# Refining an antibody Fv against the toxin RelE

The target was the addiction module toxin RelE from the Patescibacteria group: MKLKIHYHRSNSGRNVISDYINLLDKKIQYEIYSFLKRFENDFHFRQYPHCKKITKDVFEIRIKIKDSYRILYGFIYNGAVVFLHIFKKKTNKIPKKDLKLAINRLKSYEQ

The starting antibody Fv, numbered sequentially along each chain: VH: EVQLQQSGPELVKPGASVKVSCKASGYDITRYATYWVKQNHGESLEWIAYIFARLFFTFYNQKFQGKATVTLDKSSSTAFMHLNSLTSEDSAVYYCARLSKKSAFWGQGTLVTVSA VL: QAVVTQESALTTSPGETVTLTCRSSTGAITDGHYPNWVQEKPDHLFSGLIGVRSNRFPGVPARFSGSLTGDKAVLTITGAQTEDEAIYFCALAYNGHLVFGGGTKLTVL

Backbone model:
């Protein structure tokens, strides 16, 4: 079965993931969305080295184009994926602020 | 206390439509997925759809696309399922449920009978 | 499309331990299928029992336990009671799709 993906929305209903991507250069947008289509349809793109578990509940998608992009995601009850946050990676480690944001966003879908 | 209260039984003619309601109390209905489930005469269960209002998402079992439409009204804390173009095969008991990793709550069911 | 298979009927006696099984047509059941168990008593009274393999929901008697054994999800009732006579459904999630088994009718004599 095709993986169901949800995108985190702000309290005002804005899709925070697509908002970020849509501000990027158009060529980069196509490459990111192309990768996300593979992630959705191909189990190999859901494993290392394309994806990595970061915490108990938060995972990263690793997208290397010209720059290195990360999408942090988690799973909800029914096994669907929620894309929580996207950022450009500038260092070897995920910044604490980006990880904390993703963790907090994921909690809004529990319980 | 968490409670899901569904609308009463419906007796309708073939070709008609029905709208089943599911009123949630004791929690914020937008923070949980509300599932809709059909129970057939043979007691088998089929998942119809879920609505997750915080995400602005609905997701349907392909079998029920075009048949069912799920919506939610935050102000009344009520989820709705609309079934169109009813046939005798749609006669069943329909449930709403709040399902999560930590808990499960089911409505009492709504009997829909499609009869000429 | 995934098929979830359960025993159609089982009979037990009060005080006995009974095991209900749940199989996936796609292969071994894992925590990623979110295996869960639901009890249906007369007049369409549905109650969740077990979520995500073994998590007993609040208020569910301790005699109910869930596990993954081999390729299957398993519901065990240790010391069955007459009020446990019911239909038991397992449900599995496949990438956001929820699929129910056919249900097991448990008779307690």
């Amino acid at each position: 079965m095709k993986l169901k993906i949800h995108y985190h929305r702000s309290n005002s209903g804005r899709n925070v993931i697509s908002d970020y991507i849509n501000l990027l250069d158009k060529k980069i947008q196509y490459e990111i969305y192309s990768f996300l289509k593979r992630f959705e349809n191909d189990f190999h793109f859901r494993q290392y080295p394309h994806c990595k578990k970061i915490t108990k509940d938060v995972f990263e998608i690793r997208i290397k184009i010209k720059d290195s992009y990360r999408i942090l995601y988690g799973f909800i009850y029914n096994g669907a994926v929620v894309f929580l946050h996207i950022f450009k990676k500038k260092t070897n480690k995920i910044p604490k602020k980006d990880l904390k944001l993703a963790i907090n966003r994921l909690k809004s879908y529990e319980q | 206390e968490v409670q899901l209260q569904q609308s009463g039984p419906e007796l309708v003619k073939p070709g008609a439509s029905v709208k089943v309601s599911c009123k949630a109390s004791g929690y914020d209905i937008t923070r949980y997925a509300t599932y809709w489930v059909k129970q057939n005469h043979g007691e088998s269960l089929e998942w119809i759809a879920y609505i997750f209002a915080r995400l602005f998402f609905t997701f349907y079992n392909q079998k029920f696309q075009g048949k069912a439409t799920v919506t939610l009204d935050k102000s009344s804390s009520t989820a709705f399922m609309h079934l169109n173009s009813l046939t005798s095969e749609d006669s069943a008991v329909y449930y709403c449920a709040r399902l999560s990793k930590k808990s499960a709550f089911w409505g009492q069911g709504t009997l829909v009978t499609v009869s000429a | 499309q995934a098929v979830v298979t359960q025993e159609s009927a089982l009979t037990t006696s009060p005080g006995e331990t009974v095991t209900l099984t749940c199989r996936s047509s796609t292969g071994a059941i894992t925590d990623g299928h979110y295996p869960n168990w639901v009890q249906e008593k007369p007049d369409h009274l549905f109650s969740g029992l077990i979520g995500v393999r073994s998590n007993r929901f609040p208020g569910v008697p301790a005699r109910f336990s869930g596990s993954l054994t081999g390729d299957k999800a398993v519901l065990t009732i240790t010391g069955a009671q007459t009020e446990d006579e019911a239909i038991y459904f397992c449900a599995l999630a496949y990438n956001g799709h929820l699929v129910f088994g056919g249900g097991t009718k448990l008779t307690v004599l």

The site centered on target Tyr77 and Asn78, where the two antibody chains met. It extended to the target's N-terminal segment, including Lys4 and His6, and to its C-terminal residues, Tyr109 to Gln111. All structures and binding outcomes were computed, and none was measured. Each design was built on the best so far, the baseline, and compared with it.

## Design 1

The predicted outcome of light-chain Asn95Lys was no real change in binding. Lysine kept the hydrogen bond to the backbone of target Met1 and added packing there, but lost a backbone bond with target Lys4 and brought positive charge near target Arg46. These effects may have canceled, and asparagine stayed.

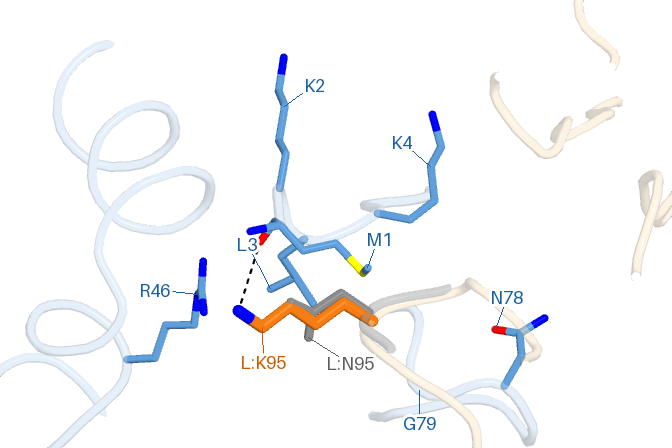
Light-chain Asn95Lys near target Met1, Leu3, Lys4 and Arg46, with the old side chain gray, the new one orange and target residues blue. Here and below, any dashes link polar atoms that lie close in one sampled model; the text follows the consensus of the predictions, so the two can differ.

## Design 2

For heavy-chain Thr58Asp, predicted binding was up. Neither side chain at this CDR-H2 position made steady contact with the target, and heavy-chain Arg54 lost its hydrogen bond to target Asn11, so the contacts did not explain the gain. This design became the baseline.

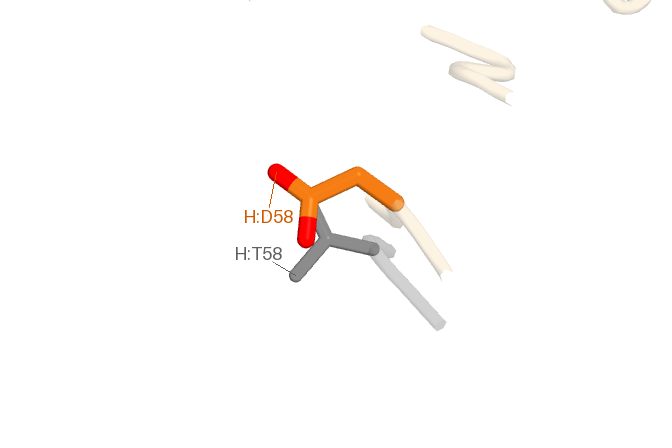
Heavy-chain Thr58Asp, with no target residue close enough to be drawn.

## Design 3

Introduced into the baseline, heavy-chain Tyr32Asn and Tyr50His with light-chain Leu98Ile produced a predicted loss in binding. Heavy-chain Tyr50 had hydrogen-bonded to target His6 and packed against both His6 and Asn78; the shorter histidine bonded only to Asn78. Heavy-chain residue 32 moved from target Glu110 to Gln111, and light-chain residue 98 lost a marginal contact. Losing His6 was one plausible cause. The design was dropped.

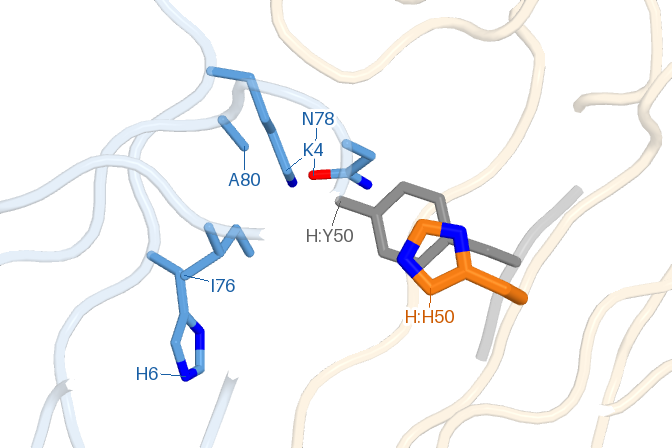
Heavy-chain Tyr50His near target His6, Ile76 and Asn78.

## Design 4

The computed outcome of heavy-chain Tyr32Arg and Tyr35Thr was a loss of binding. In CDR-H1, arginine added hydrogen bonds to the backbone of target Glu110 and Gln111. Threonine bonded to target Tyr77, but gave up the tyrosine's packing there and its bond to target Asn78. Neighboring packing also fell away, suggesting that the small side chain left the center poorly filled. Neither substitution was kept.

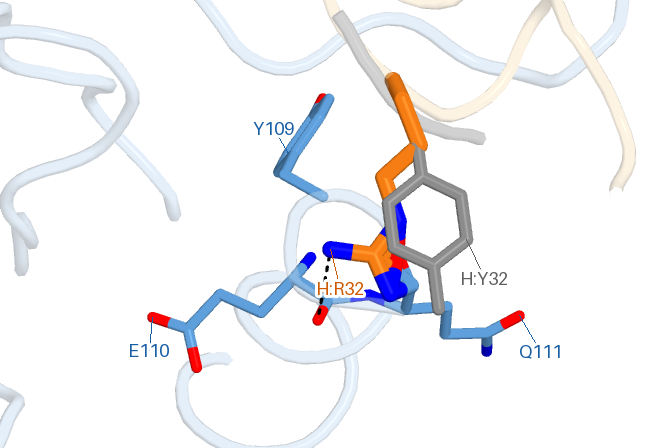
Heavy-chain Tyr32Arg near target Tyr109, Glu110 and Gln111.

## Design 5

For heavy-chain Ala33Met with light-chain His97Arg, predicted binding was up. Alanine had made no steady contact, whereas the longer methionine reached target Ile76, as did heavy-chain Phe57. The arginine, like the histidine before it, only grazed the target. Covering a hydrophobic side chain was a likely benefit, although the substitutions were not tested separately. Both entered the baseline.

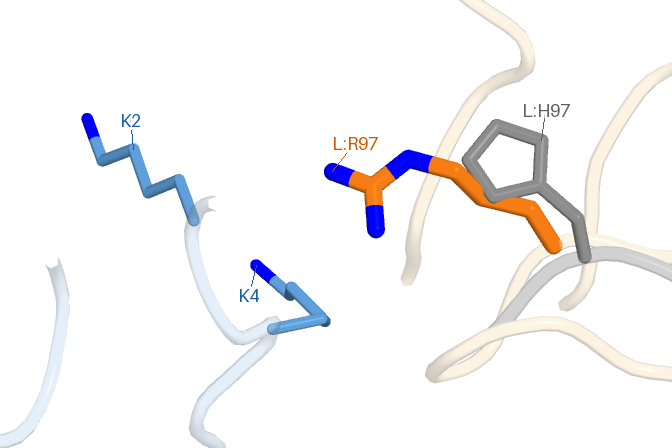
Light-chain His97Arg near target Lys2 and Lys4.

## Design 6

Added to the baseline, heavy-chain Phe56Val and Leu99Val produced no net change in predicted binding. Val56 still packed against target Arg9 but no longer reached Ser12 or Gly13, while residue 99 remained at the fringe of target Tyr77. The ring's extra reach appeared dispensable here. The baseline stood.

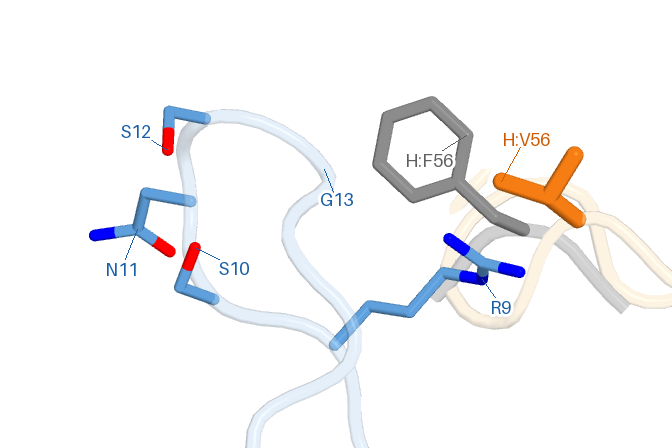
Heavy-chain Phe56Val beside the target loop from Arg9 to Gly13.

## Design 7

The predicted outcome of heavy-chain Tyr35Phe and Ser100Arg was a large loss of binding. Phenylalanine packed against target Tyr77 but lacked the hydroxyl that had bonded to target Asn78. Arginine kept serine's bond to the backbone of target Gln111 and added one to Glu110. The missing hydroxyl was a reasonable suspect, though the bulkier arginine could also have contributed. Both were discarded.

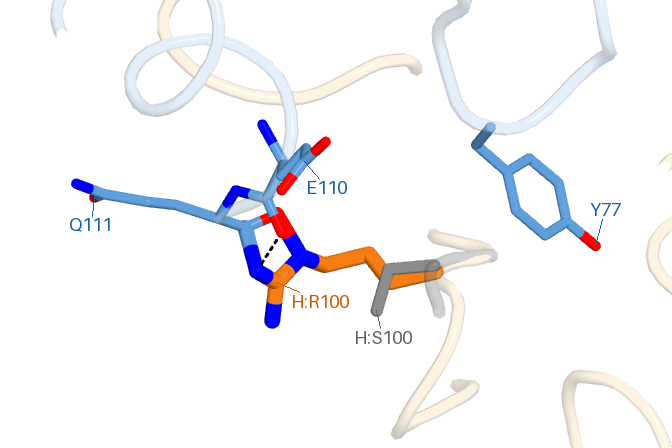
Heavy-chain Ser100Arg near target Tyr77, Glu110 and Gln111.

## Design 8

For heavy-chain Tyr50Phe with light-chain Gly51Ala, predicted binding was sharply down. Without its hydroxyl, heavy-chain residue 50 lost target His6 and only brushed Asn78, and heavy-chain Tyr35 also lost its bond to Asn78. The hydroxyl may therefore have helped position both rings. However, the alanine replaced a framework glycine beside target Tyr77 and could have shared responsibility. The baseline was retained.

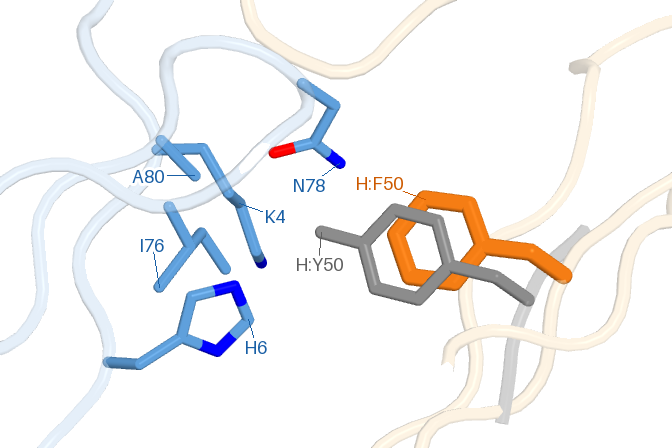
Heavy-chain Tyr50Phe near target Lys4, His6 and Asn78.

## Design 9

Introduced into the baseline, heavy-chain Phe59Leu and light-chain Gly51Leu produced a large predicted loss in binding. Heavy-chain Leu59 still packed against target Lys4, and light-chain Leu51 now pressed against target Tyr77, but CDR-H2 lost contacts with target Ser12, Ile76 and Ser108. Crowding at the former glycine, or loss of the flat ring along the lysine, may have unsettled the fit. Neither was kept.

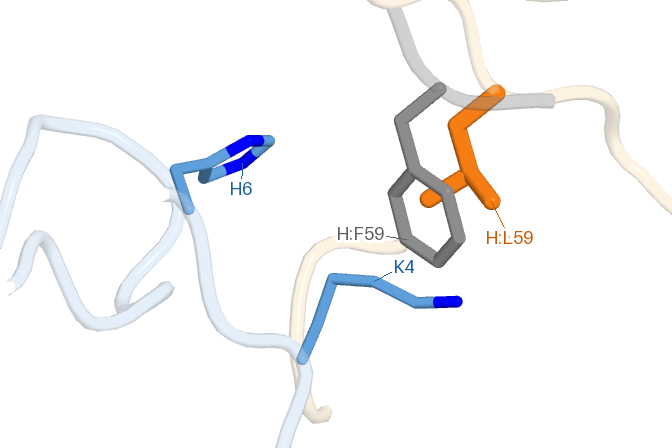
Heavy-chain Phe59Leu near target Lys4 and His6.

## Design 10

The computed outcome of heavy-chain Lys101Arg was no real change in binding. Both long, positive side chains packed against target Tyr77 from CDR-H3. A new backbone hydrogen bond with target Gln111 brought no clear advantage, and the baseline stood.

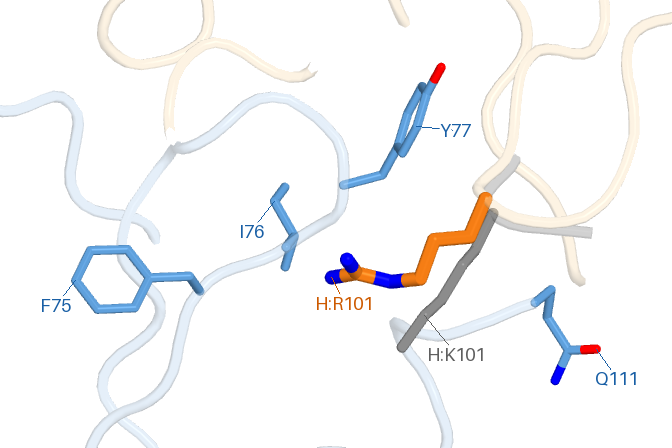
Heavy-chain Lys101Arg near target Phe75, Ile76, Tyr77 and Gln111.

## Design 11

For heavy-chain Tyr32His, predicted binding was flat. Either ring packed against target Gln111, suggesting that this edge position did not need tyrosine specifically. Heavy-chain Arg54 exchanged its hydrogen bond to target Ser108 for one to Asn11. The baseline was unchanged.

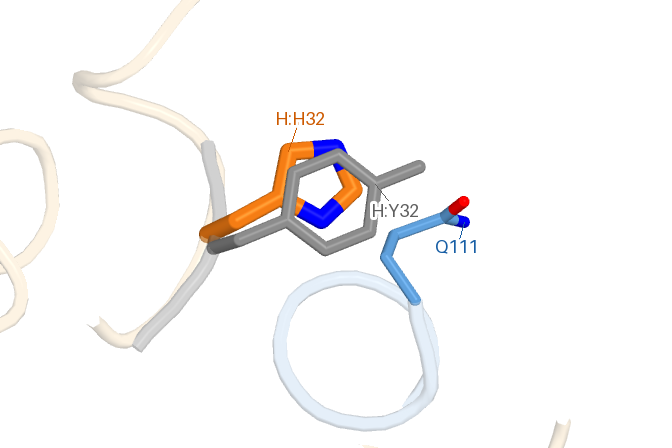
Heavy-chain Tyr32His beside target Gln111.

## Design 12

Added to the baseline, heavy-chain Tyr35Ser and Phe59Glu produced a large predicted loss in binding. Glutamate formed a salt bridge with target Lys4, but serine made no steady contact, forfeiting the bond to target Asn78. Heavy-chain Tyr50 also lost its hold on target His6. An exposed charge pair probably could not compensate for disruption at the center. The design was dropped.

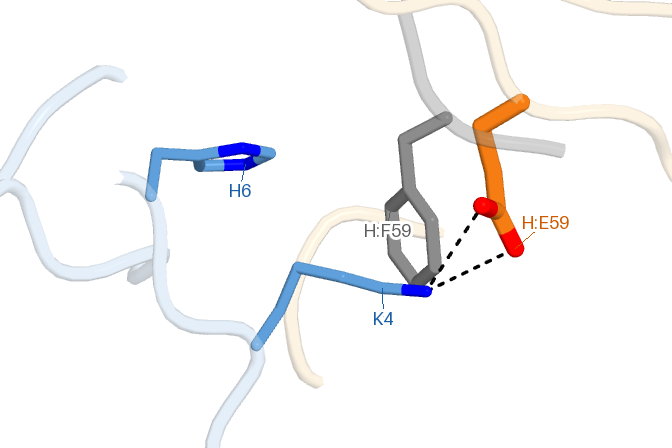
Heavy-chain Phe59Glu near target Lys4 and His6.

## Design 13

The predicted outcome of heavy-chain Tyr32His and Lys101Arg with light-chain Pro35Ile was a gain in binding. The Fv shifted on the target. Heavy-chain Arg101 kept its packing against target Tyr77 and now formed a salt bridge with Asp57, bonded to the Phe75 backbone and packed against Glu110. Heavy-chain His32 stayed on target Gln111, and light-chain residue 35 made no steady contact before or after.

Each heavy-chain substitution had been neutral alone, so replacing the rigid proline may have let CDR-L1 adjust and the Fv settle differently. That substitution was never tested alone, however. All three entered the baseline.

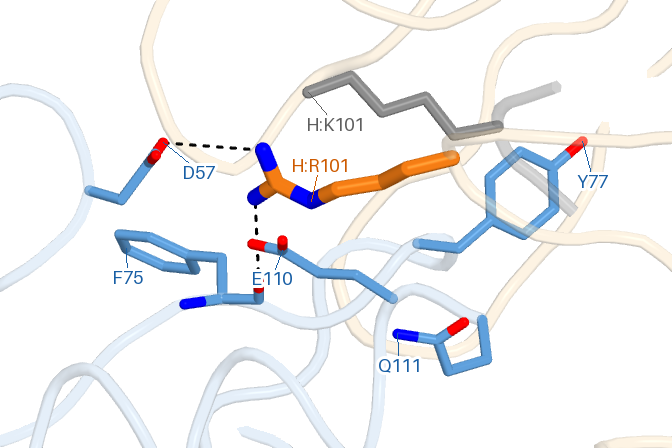
Heavy-chain Lys101Arg near target Asp57, Phe75, Tyr77 and Glu110.

## Design 14

For heavy-chain Arg101Lys with light-chain Ala93Gly, predicted binding was flat. Lysine lost the salt bridge with target Asp57 but kept the bond to the Phe75 backbone and added packing against Ile76. Glycine reduced alanine's packing on target Asn78 to a light touch. The salt bridge thus seemed inessential, and the baseline stood.

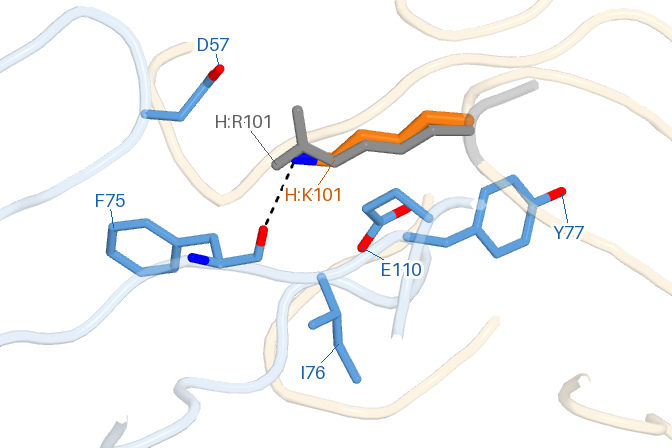
Heavy-chain Arg101Lys near target Asp57, Phe75, Ile76 and Tyr77.

## Design 15

Introduced into the baseline, heavy-chain Arg101Lys and Lys102Arg produced no net change in predicted binding. The salt bridge with target Asp57 disappeared, while both new residues paired with target Glu110. Either arrangement of positive side chains apparently suited these acidic residues. The swap was not kept.

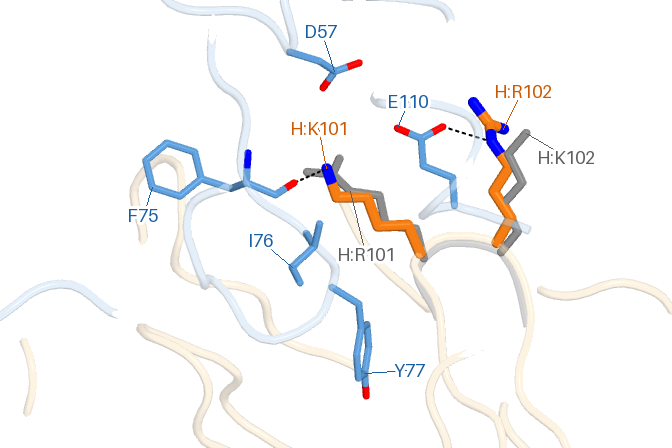
Heavy-chain Arg101Lys and Lys102Arg near target Asp57, Tyr77 and Glu110.

## Design 16

The computed outcome of heavy-chain Arg31His and Arg54Lys with light-chain Tyr34Leu was a loss of binding. Heavy-chain residue 31 lost a marginal contact with target Asn11. Heavy-chain Arg54 had bonded to both target Tyr109 and the Arg9 backbone, whereas lysine bonded only to Asn11. The leucine packed against target Tyr77, abandoning the tyrosine's contacts with Phe75 and Gly79. Losing either the branched guanidinium group or the broad ring could have mattered. None was kept.

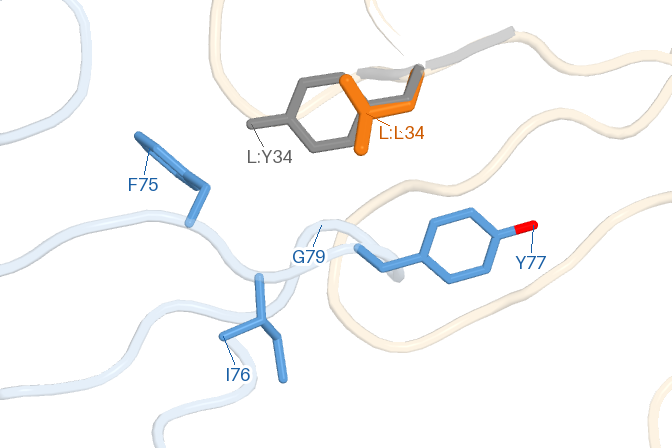
Light-chain Tyr34Leu near target Phe75, Ile76, Tyr77 and Gly79.

## What the target favored

Design 13 was the best overall: VH: EVQLQQSGPELVKPGASVKVSCKASGYDITRHMTYWVKQNHGESLEWIAYIFARLFFDFYNQKFQGKATVTLDKSSSTAFMHLNSLTSEDSAVYYCARLSRKSAFWGQGTLVTVSA VL: QAVVTQESALTTSPGETVTLTCRSSTGAITDGHYINWVQEKPDHLFSGLIGVRSNRFPGVPARFSGSLTGDKAVLTITGAQTEDEAIYFCALAYNGRLVFGGGTKLTVL

It carried heavy-chain Tyr32His, Ala33Met, Thr58Asp and Lys101Arg, with light-chain Pro35Ile and His97Arg. Its interface was modeled with confidence, and its predicted binding was far better than at the start.

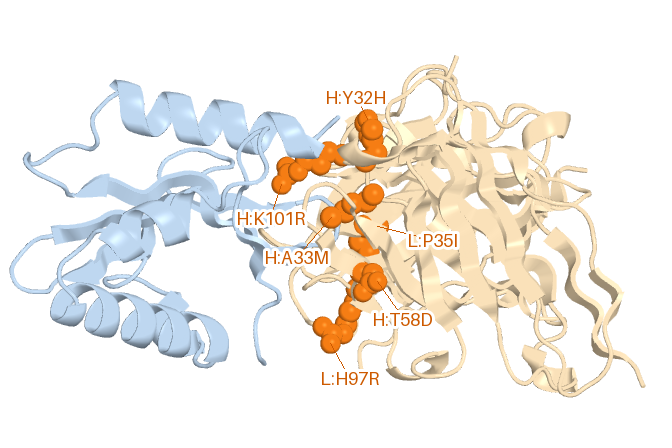
The final complex, with the target pale blue, the binder pale orange and side chains differing from the start as orange spheres.

The predictions favored tyrosines at heavy-chain positions 35 and 50, supplying rings for packing and hydroxyls for target Asn78 and His6. Every design that replaced either fared worse, although each carried other substitutions. Around this center, they favored a long hydrophobic side chain at heavy-chain 33 against target Ile76, and lysine or arginine at heavy-chain 101 and 102 near target Asp57 and Glu110. Light-chain CDR-L3 completed the interface with backbone hydrogen bonds to target Asn78 and Gly79.

With less certainty, the predictions favored keeping heavy-chain Arg54 and Phe59 and light-chain Tyr34, and avoiding anything larger than glycine at light-chain 51. Heavy-chain 32 and 56 tolerated smaller side chains. The main exchange to avoid was giving up a central tyrosine for an extra hydrogen bond or salt bridge at the rim.